The target is an acyl-CoA thioesterase domain-containing protein from an unclassified Rhodococcus.

Target sequence: MDDDTVVDAPIRRFWFRAEPLGHSAPQNLHRAIVAFASDRSLLPVIAKTRGDLGSAGEQKVASVDHALWFHQDVQIGEWLLYVQDSPHSAARGLGTARGLIYSCTGDLIATVTQQGFRQ

Starting binder, a nanobody (VHH) numbered sequentially rather than by an antibody scheme: QVQLVESGGGLVQAGGSLRLSCAASGFTFSILVEYWYRQAPGKEREWVAAIFSRGGSTRYADSVKGRFTISRDNAKNTVYLQMNSLKPEDTAVYYCNVLAYANKYFLKHYWGQGTQVTVSA

Predicted complex (target, then binder):
Amino acid sequence: MDDDTVVDAPIRRFWFRAEPLGHSAPQNLHRAIVAFASDRSLLPVIAKTRGDLGSAGEQKVASVDHALWFHQDVQIGEWLLYVQDSPHSAARGLGTARGLIYSCTGDLIATVTQQGFRQ
Amino acid sequence: QVQLVESGGGLVQAGGSLRLSCAASGFTFSILVEYWYRQAPGKEREWVAAIFSRGGSTRYADSVKGRFTISRDNAKNTVYLQMNSLKPEDTAVYYCNVLAYANKYFLKHYWGQGTQVTVSA
Repeated sequence: MDDDTVVDAPIRRFWFRAEPLGHSAPQNLHRAIVAFASDRSLLPVIAKTRGDLGSAGEQKVASVDHALWFHQDVQIGEWLLYVQDSPHSAARGLGTARGLIYSCTGDLIATVTQQGFRQ
Repeated sequence: QVQLVESGGGLVQAGGSLRLSCAASGFTFSILVEYWYRQAPGKEREWVAAIFSRGGSTRYADSVKGRFTISRDNAKNTVYLQMNSLKPEDTAVYYCNVLAYANKYFLKHYWGQGTQVTVSA
């Protein structure tokens, strides 16, 4: 059965938000918070895609870089859906994670890429 | 128990300087960003400055750019707000705030009690 190899790239997805920042918070503060928050959770998808997580689920992966493009304005006080996968991963060395961040109405807010180094 | 303790407020003449401190303790969750907010009498609380825990990137409200500087001493778990060229309009209660993960899905504000800054003409 080969259908699994076509559709089985692991996908991690979850909703996230912050408490509202208040009316005075500018868009660049919202974007900065999203950028930093998106960095935190992305590396585990590299290990999950490889299927080689350690027994307690621990992984020693360090971020090498993190890139993010905003396609439109964001409100960190609203629920955002982060959809992650890893299009390239090796048992050791560099792996790539990517993410898509959607608003609660389904609009694509941002595209994220990150490389991690596994030792 | 999460605690944020502000200090350094007081009375100062216009054109003067003050340095506010915020000591953080009791956080078992990762802190994403630390803020200063202020609230003048009869006004809504407004954001003043932010510093991100990783990398130390900073952001400022337009009304304070060039006059205020936010910084962090990681060894002391303390955030500072250096306020220079103070104006009467800067008179407010200044609040330390931390945005930290309550769980992996939700970032929550944690507030200090505030410190009064009064700038006399």

Every structure and binding outcome described here is a computational prediction, not a measurement.

Binding after F52L is predicted to be far weaker than in the starting design. The binder's Phe52, in CDR2, rests against Ala32, Ile33 and Phe36 on a target helix. With leucine there, the nanobody cannot be placed with confidence. Leucine is still hydrophobic, so this patch may need the breadth of a flat ring as well.

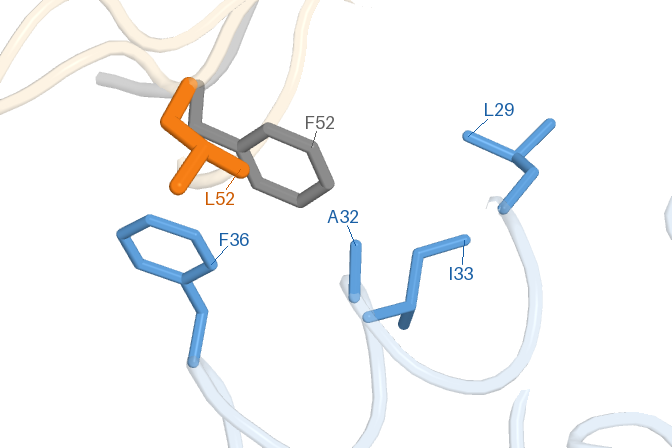
F52L laid onto the earlier design's pose, with the old side chain gray, the new one orange and target Leu29, Ala32, Ile33 and Phe36 blue. Here and below, any dashes link polar atoms that lie close in one sampled model; the text follows the consensus of the predictions, so the two can differ.

The modelled interface for F52H is likely far worse than that of the running best, still the starting design. Histidine offers a ring to the same helical patch, but a smaller, more polar one, and no reliable pose emerges. A ring alone is apparently not enough for this nonpolar surface.

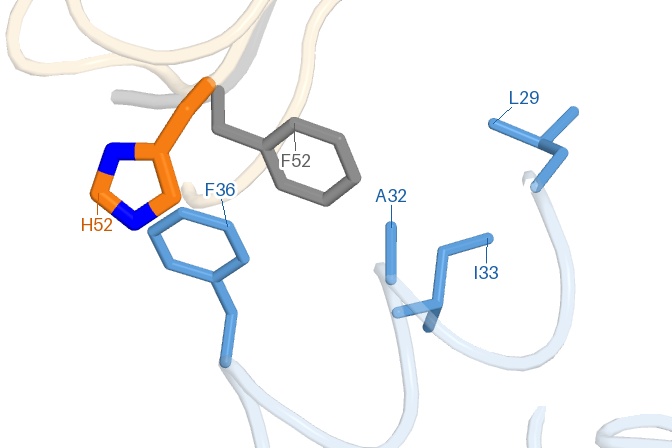
F52H laid onto the earlier pose, beside target Leu29, Ala32, Ile33 and Phe36.

Introducing R54F into the binder sharply decreases its predicted affinity. Arg54 in CDR2 forms a salt bridge with target Asp39, which an uncharged phenylalanine cannot replace. The variant has no dependable binding mode, possibly because that charge pair helps to position the loop.

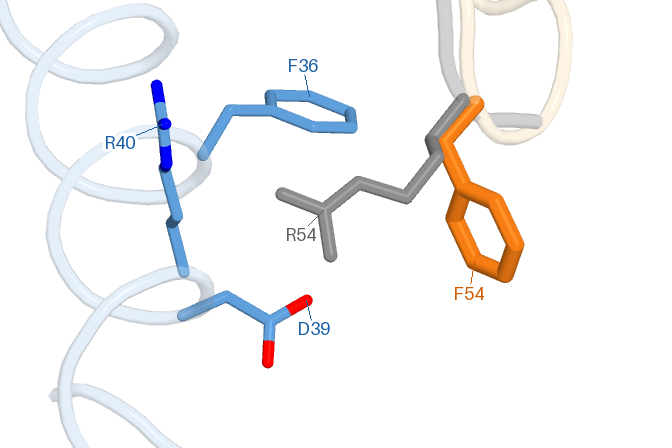
R54F laid onto the earlier pose, near target Phe36, Asp39 and Arg40.

The Y101H/Y105S mutant is expected to bind far less avidly than the running best. In CDR3, Tyr101 lies against target Arg40, while Tyr105 touches target Phe14 and shares a backbone hydrogen bond with target Arg17. Both side chains shrink at once and the complex becomes too uncertain to read, so the loss cannot be assigned to either swap.

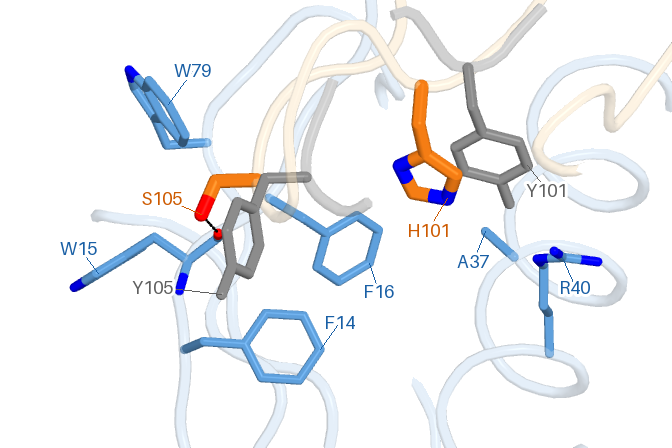
Y101H/Y105S with target Phe14, Trp15, Phe16, Ala37, Arg40 and Trp79.

Binding after S30L/R59T/Y105S/F106Q is computed to be far weaker. The binder's Ser30 in CDR1 only grazes target Arg40, and its Arg59 in CDR2 only brushes target Asn28, Leu29 and Ala32. The CDR3 rings are more involved, with Tyr105 against target Phe14 and Phe106 against target Arg17 and Glu19. The variant yields no trustworthy pose, and the effects of the four swaps cannot be separated.

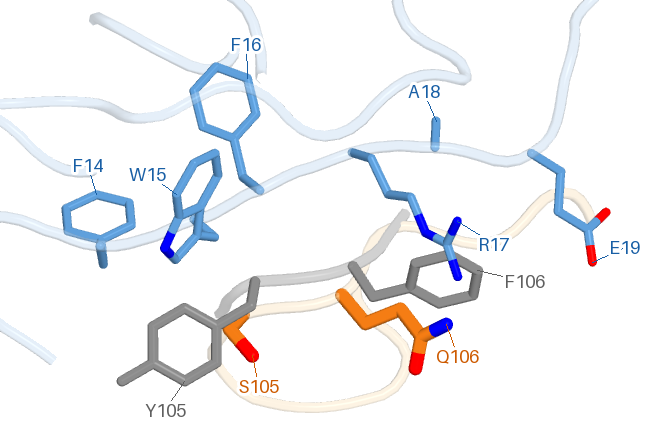
Y105S and F106Q beside the target stretch from Phe14 to Glu19.

For S57Y/Y101L, the predicted interface is likely much poorer than that of the running best. The small Ser57 in CDR2 sits against target Phe36, and binder Tyr101 against target Arg40. The variant's placement is uncertain. Crowding at position 57 and loss of the ring at 101 are both plausible causes.

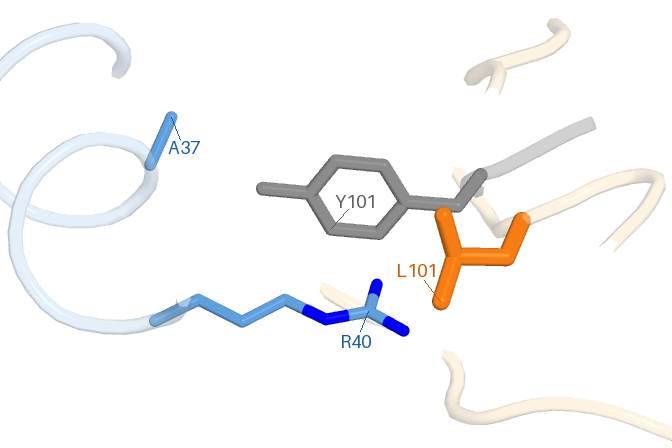
Y101L laid onto the earlier pose, next to target Ala37 and Arg40.

Introducing S30P/H109Q increases the binder's predicted affinity. Pro30 now settles against target Arg40, which serine hardly reached. In CDR3, Gln109 keeps histidine's contacts with target Glu19 and Pro20 and adds a hydrogen bond to the Glu19 backbone. Binder Phe52 also reaches target Leu29. Proline may stiffen CDR1, and glutamine's flexible amide may suit the exposed target backbone, though neither swap is tested alone. Both carry forward in the new running best.

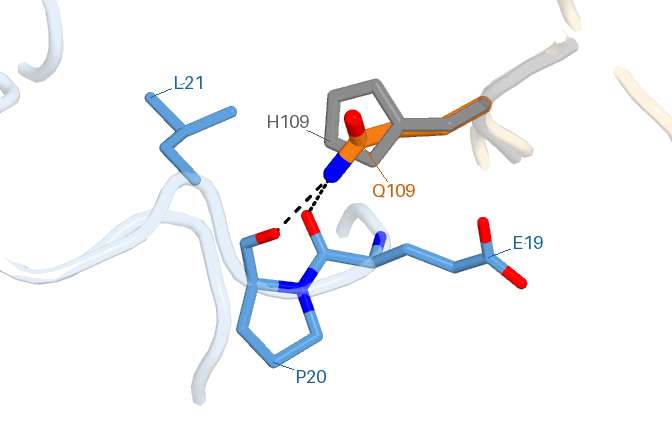
H109Q alongside target Glu19, Pro20 and Leu21.

The R54E mutant is expected to bind less avidly than the running best. Binder Arg54 here leans on target Phe36 and pairs with target Asp39. Glutamate instead puts a negative charge near Asp39, although it forms a salt bridge with target Arg40, and binder Glu44 gains contact with target His23. These additions seem not to repay the lost arginine contacts and the repulsion, and Arg54 stays.

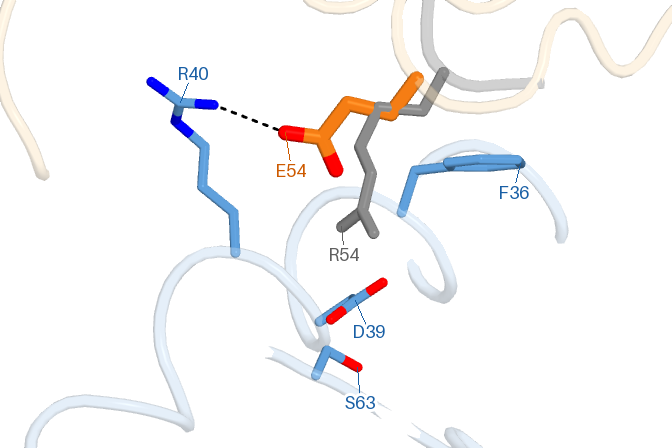
R54E among target Phe36, Asp39, Arg40 and Ser63.

Binding after Y35R/F52L is predicted to be much weaker. Tyr35 in CDR1 and Phe52 in CDR2 both touch target Leu29, and Phe52 also covers target Ala32, Ile33 and Phe36. No convincing pose remains. F52L was damaging alone and may be sufficient here, so the cost of a charged arginine beside this hydrophobic patch is unresolved.

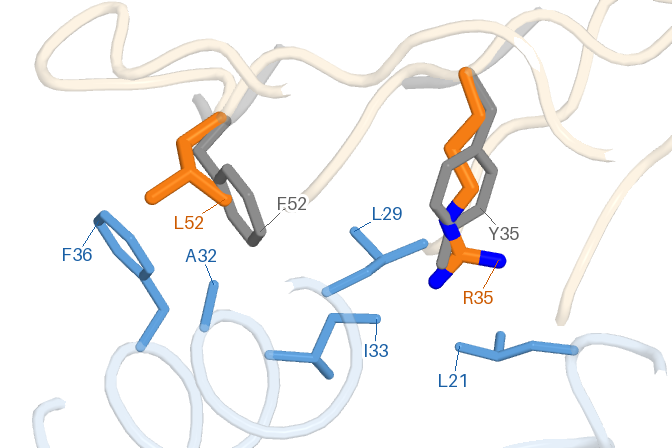
Y35R/F52L laid onto the earlier pose, with target Leu21, Leu29, Ala32, Ile33 and Phe36.

The computed interface for F52W/R54V is likely far worse than that of the running best. Trp52 touches the same target residues as phenylalanine did, whereas Val54 gives up the salt bridge to target Asp39 and scarcely reaches target Phe36. This points toward position 54, in line with the earlier swaps there, but does not establish that tryptophan is harmless.

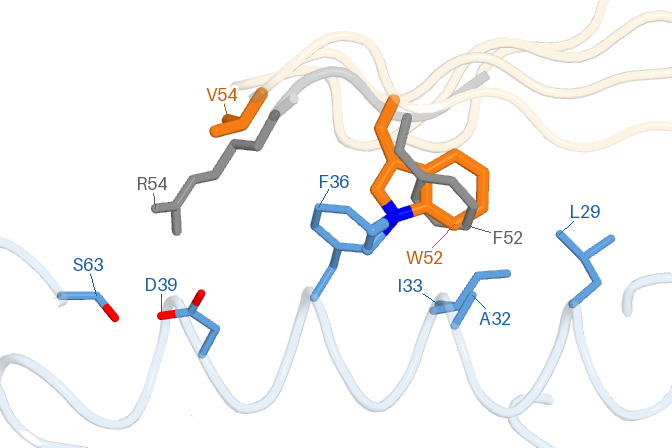
F52W/R54V with target Leu29, Ala32, Ile33, Phe36, Asp39 and Ser63.

Introducing L107K greatly decreases predicted affinity. Leu107 in CDR3 pairs its backbone with those of target Arg17 and Glu19, and its side chain rests on target Ala18. Lysine could in principle make the same backbone bonds, yet the variant cannot be docked reliably. A likely reason is the cost of burying a charge in a nonpolar spot.

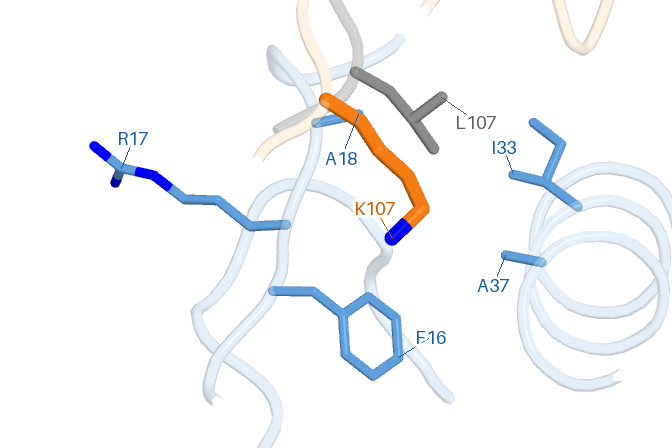
L107K near target Phe16, Arg17, Ala18, Ile33 and Ala37.

The Y105S mutant is expected to bind more avidly than the running best. Ser105 gives up tyrosine's contact with target Phe14, keeps the backbone bond to target Arg17 and gains a hydrogen bond to the backbone of target Trp15. Binder Phe52 loses touch with target Leu29. A short hydroxyl apparently suits this strand better than a large ring. The earlier losses involving Y105S therefore probably came from its companion swaps, although the background differed. Ser105 joins the running best.

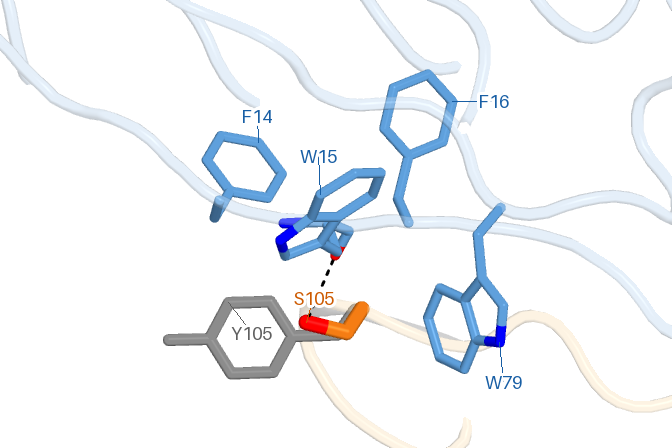
Y105S beside target Phe14, Trp15, Phe16 and Trp79.

Binding after Y101L is modelled as weaker. Leu101 makes only glancing contact with target Arg40, where tyrosine lay against it. Binder Ser57 also slips off target Phe36, while Phe52 regains target Leu29. A flat aromatic face probably matches the arginine side chain better than a shorter, branched group does.

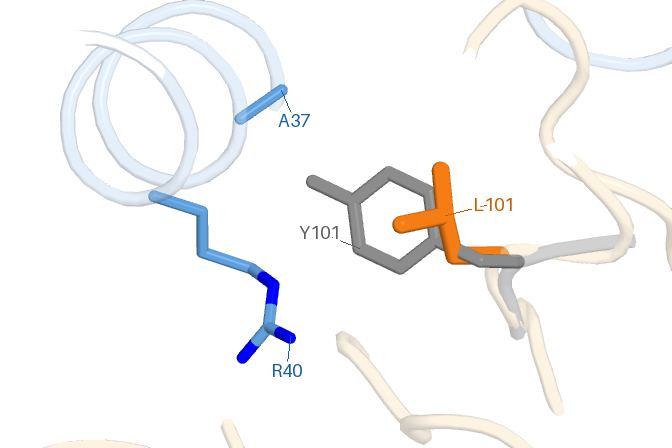
Y101L facing target Ala37 and Arg40.

With L107F/K108G, the predicted interface is likely far worse than the running best's. Phe107 retains the backbone pairing and extends to target Ala37, but Gly108 loses lysine's salt bridge to target Glu19. Binder Pro30 and Ser57 lose contact with target Arg40 and Phe36, respectively, although binder Lys104 no longer sits near the like charge of target Arg12. The missing salt bridge, a floppier backbone or a ring that displaces the binder could each contribute.

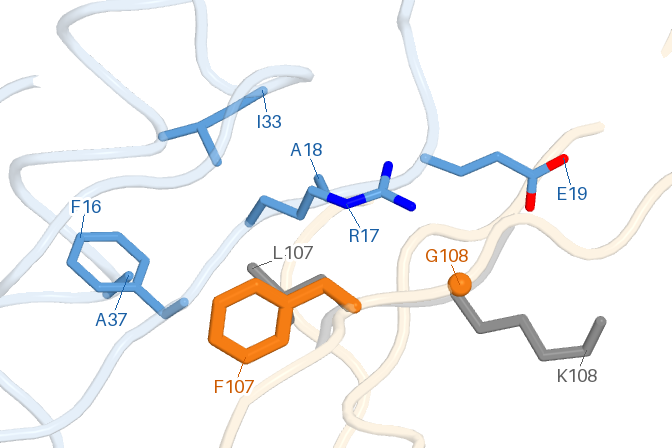
L107F/K108G with target Phe16 through Glu19, Ile33 and Ala37.

Introducing G55N/L99G/Y101W/F106Y increases predicted affinity. Asn55 gives CDR2 a new contact with target Phe36. In CDR3, Trp101 spans target Ala37 as well as Arg40, Tyr106 keeps a ring against target Arg17 and Glu19, and Gly99 abandons leucine's contacts with target Ala18 and Ile33.

The surroundings shift too. Binder Tyr35 meets target Leu21, Arg54 fits more closely against target Asp39, and Lys104 gains a backbone hydrogen bond to target Arg40. Meanwhile binder Pro30 leaves target Arg40, Leu32 leaves target Ala37, and Gln109 loses its added bond to the target Glu19 backbone. Glycine may make room for the larger tryptophan, but no single swap can take the credit. All four enter the running best.

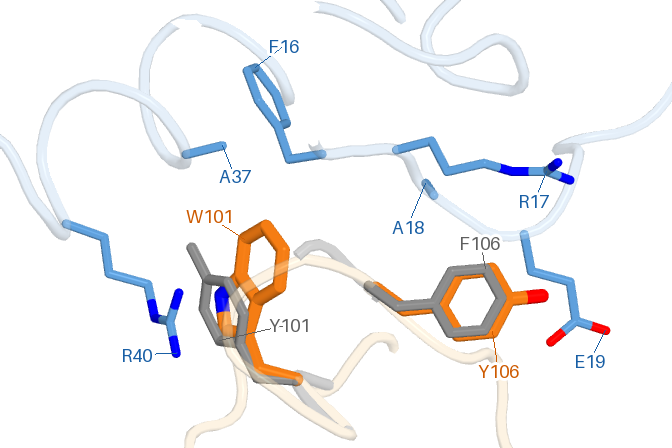
Y101W and F106Y with target Phe16 through Glu19, Ala37 and Arg40.

The L32I/Y106Q mutant is expected to bind far less avidly than the running best. Leu32 in CDR1 nestles against target Phe36, whereas isoleucine only skims Phe36 and Ala37. Binder Gln106 keeps just a faint contact with target Arg17, where tyrosine covered both Arg17 and Glu19. New contacts from binder Trp101 to target Phe16 and from binder Lys108 to target Glu19 seem not to compensate. Either swap could be responsible, and neither is kept.

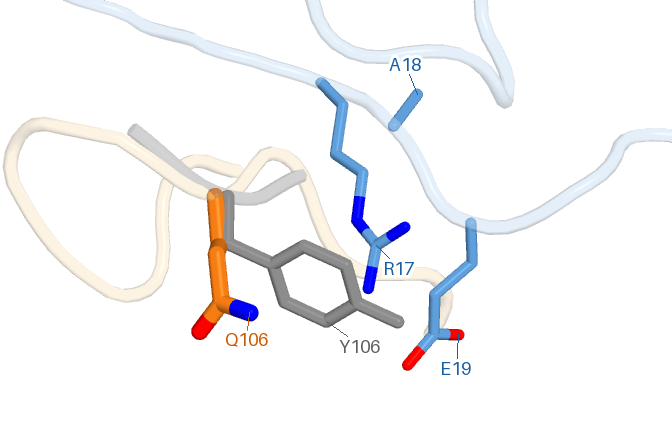
Y106Q next to target Arg17, Ala18 and Glu19.

The best design overall carries S30P/G55N/L99G/Y101W/Y105S/F106Y/H109Q. It is predicted to bind far better than the starting nanobody, and its interface is modelled with confidence.

Final sequence: QVQLVESGGGLVQAGGSLRLSCAASGFTFPILVEYWYRQAPGKEREWVAAIFSRNGSTRYADSVKGRFTISRDNAKNTVYLQMNSLKPEDTAVYYCNVGAWANKSYLKQYWGQGTQVTVSA

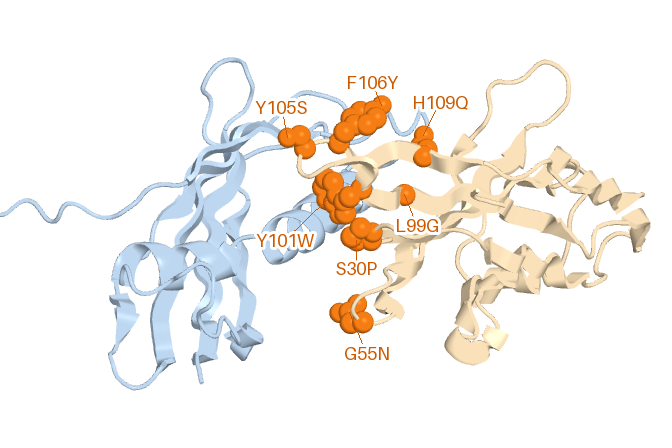
The whole final complex, with the target pale blue, the binder pale orange and side chains that differ from the start as orange spheres.

The predictions favor a binder that covers the target's helical face and pairs with the neighboring strand. On the helical side, they favor phenylalanine at binder position 52 over target Ala32, Ile33 and Phe36, arginine at 54 opposite target Asp39, and a large aromatic at 101 against target Arg40. Binder Leu32, Asn55 and Ser57 also gather around target Phe36.

Along the strand, the favored CDR3 makes backbone hydrogen bonds to target Arg17 and Glu19, with serine at 105, an aromatic ring at 106 and leucine at 107. Lysine at 108 and glutamine at 109 belong to the best design too, though the evidence for them, as for 106, comes only from combined swaps. Binder Tyr35 and the unvaried framework residues Tyr37, Glu44 and Trp47 hold the target segment from Leu21 to Leu29.

The predictions argue against a smaller or more polar side chain at binder position 52, removing or reversing the charge at 54, leucine at 101 and a positive charge at 107. More tentatively, they also disfavor giving up the ring at 106 or the lysine at 108.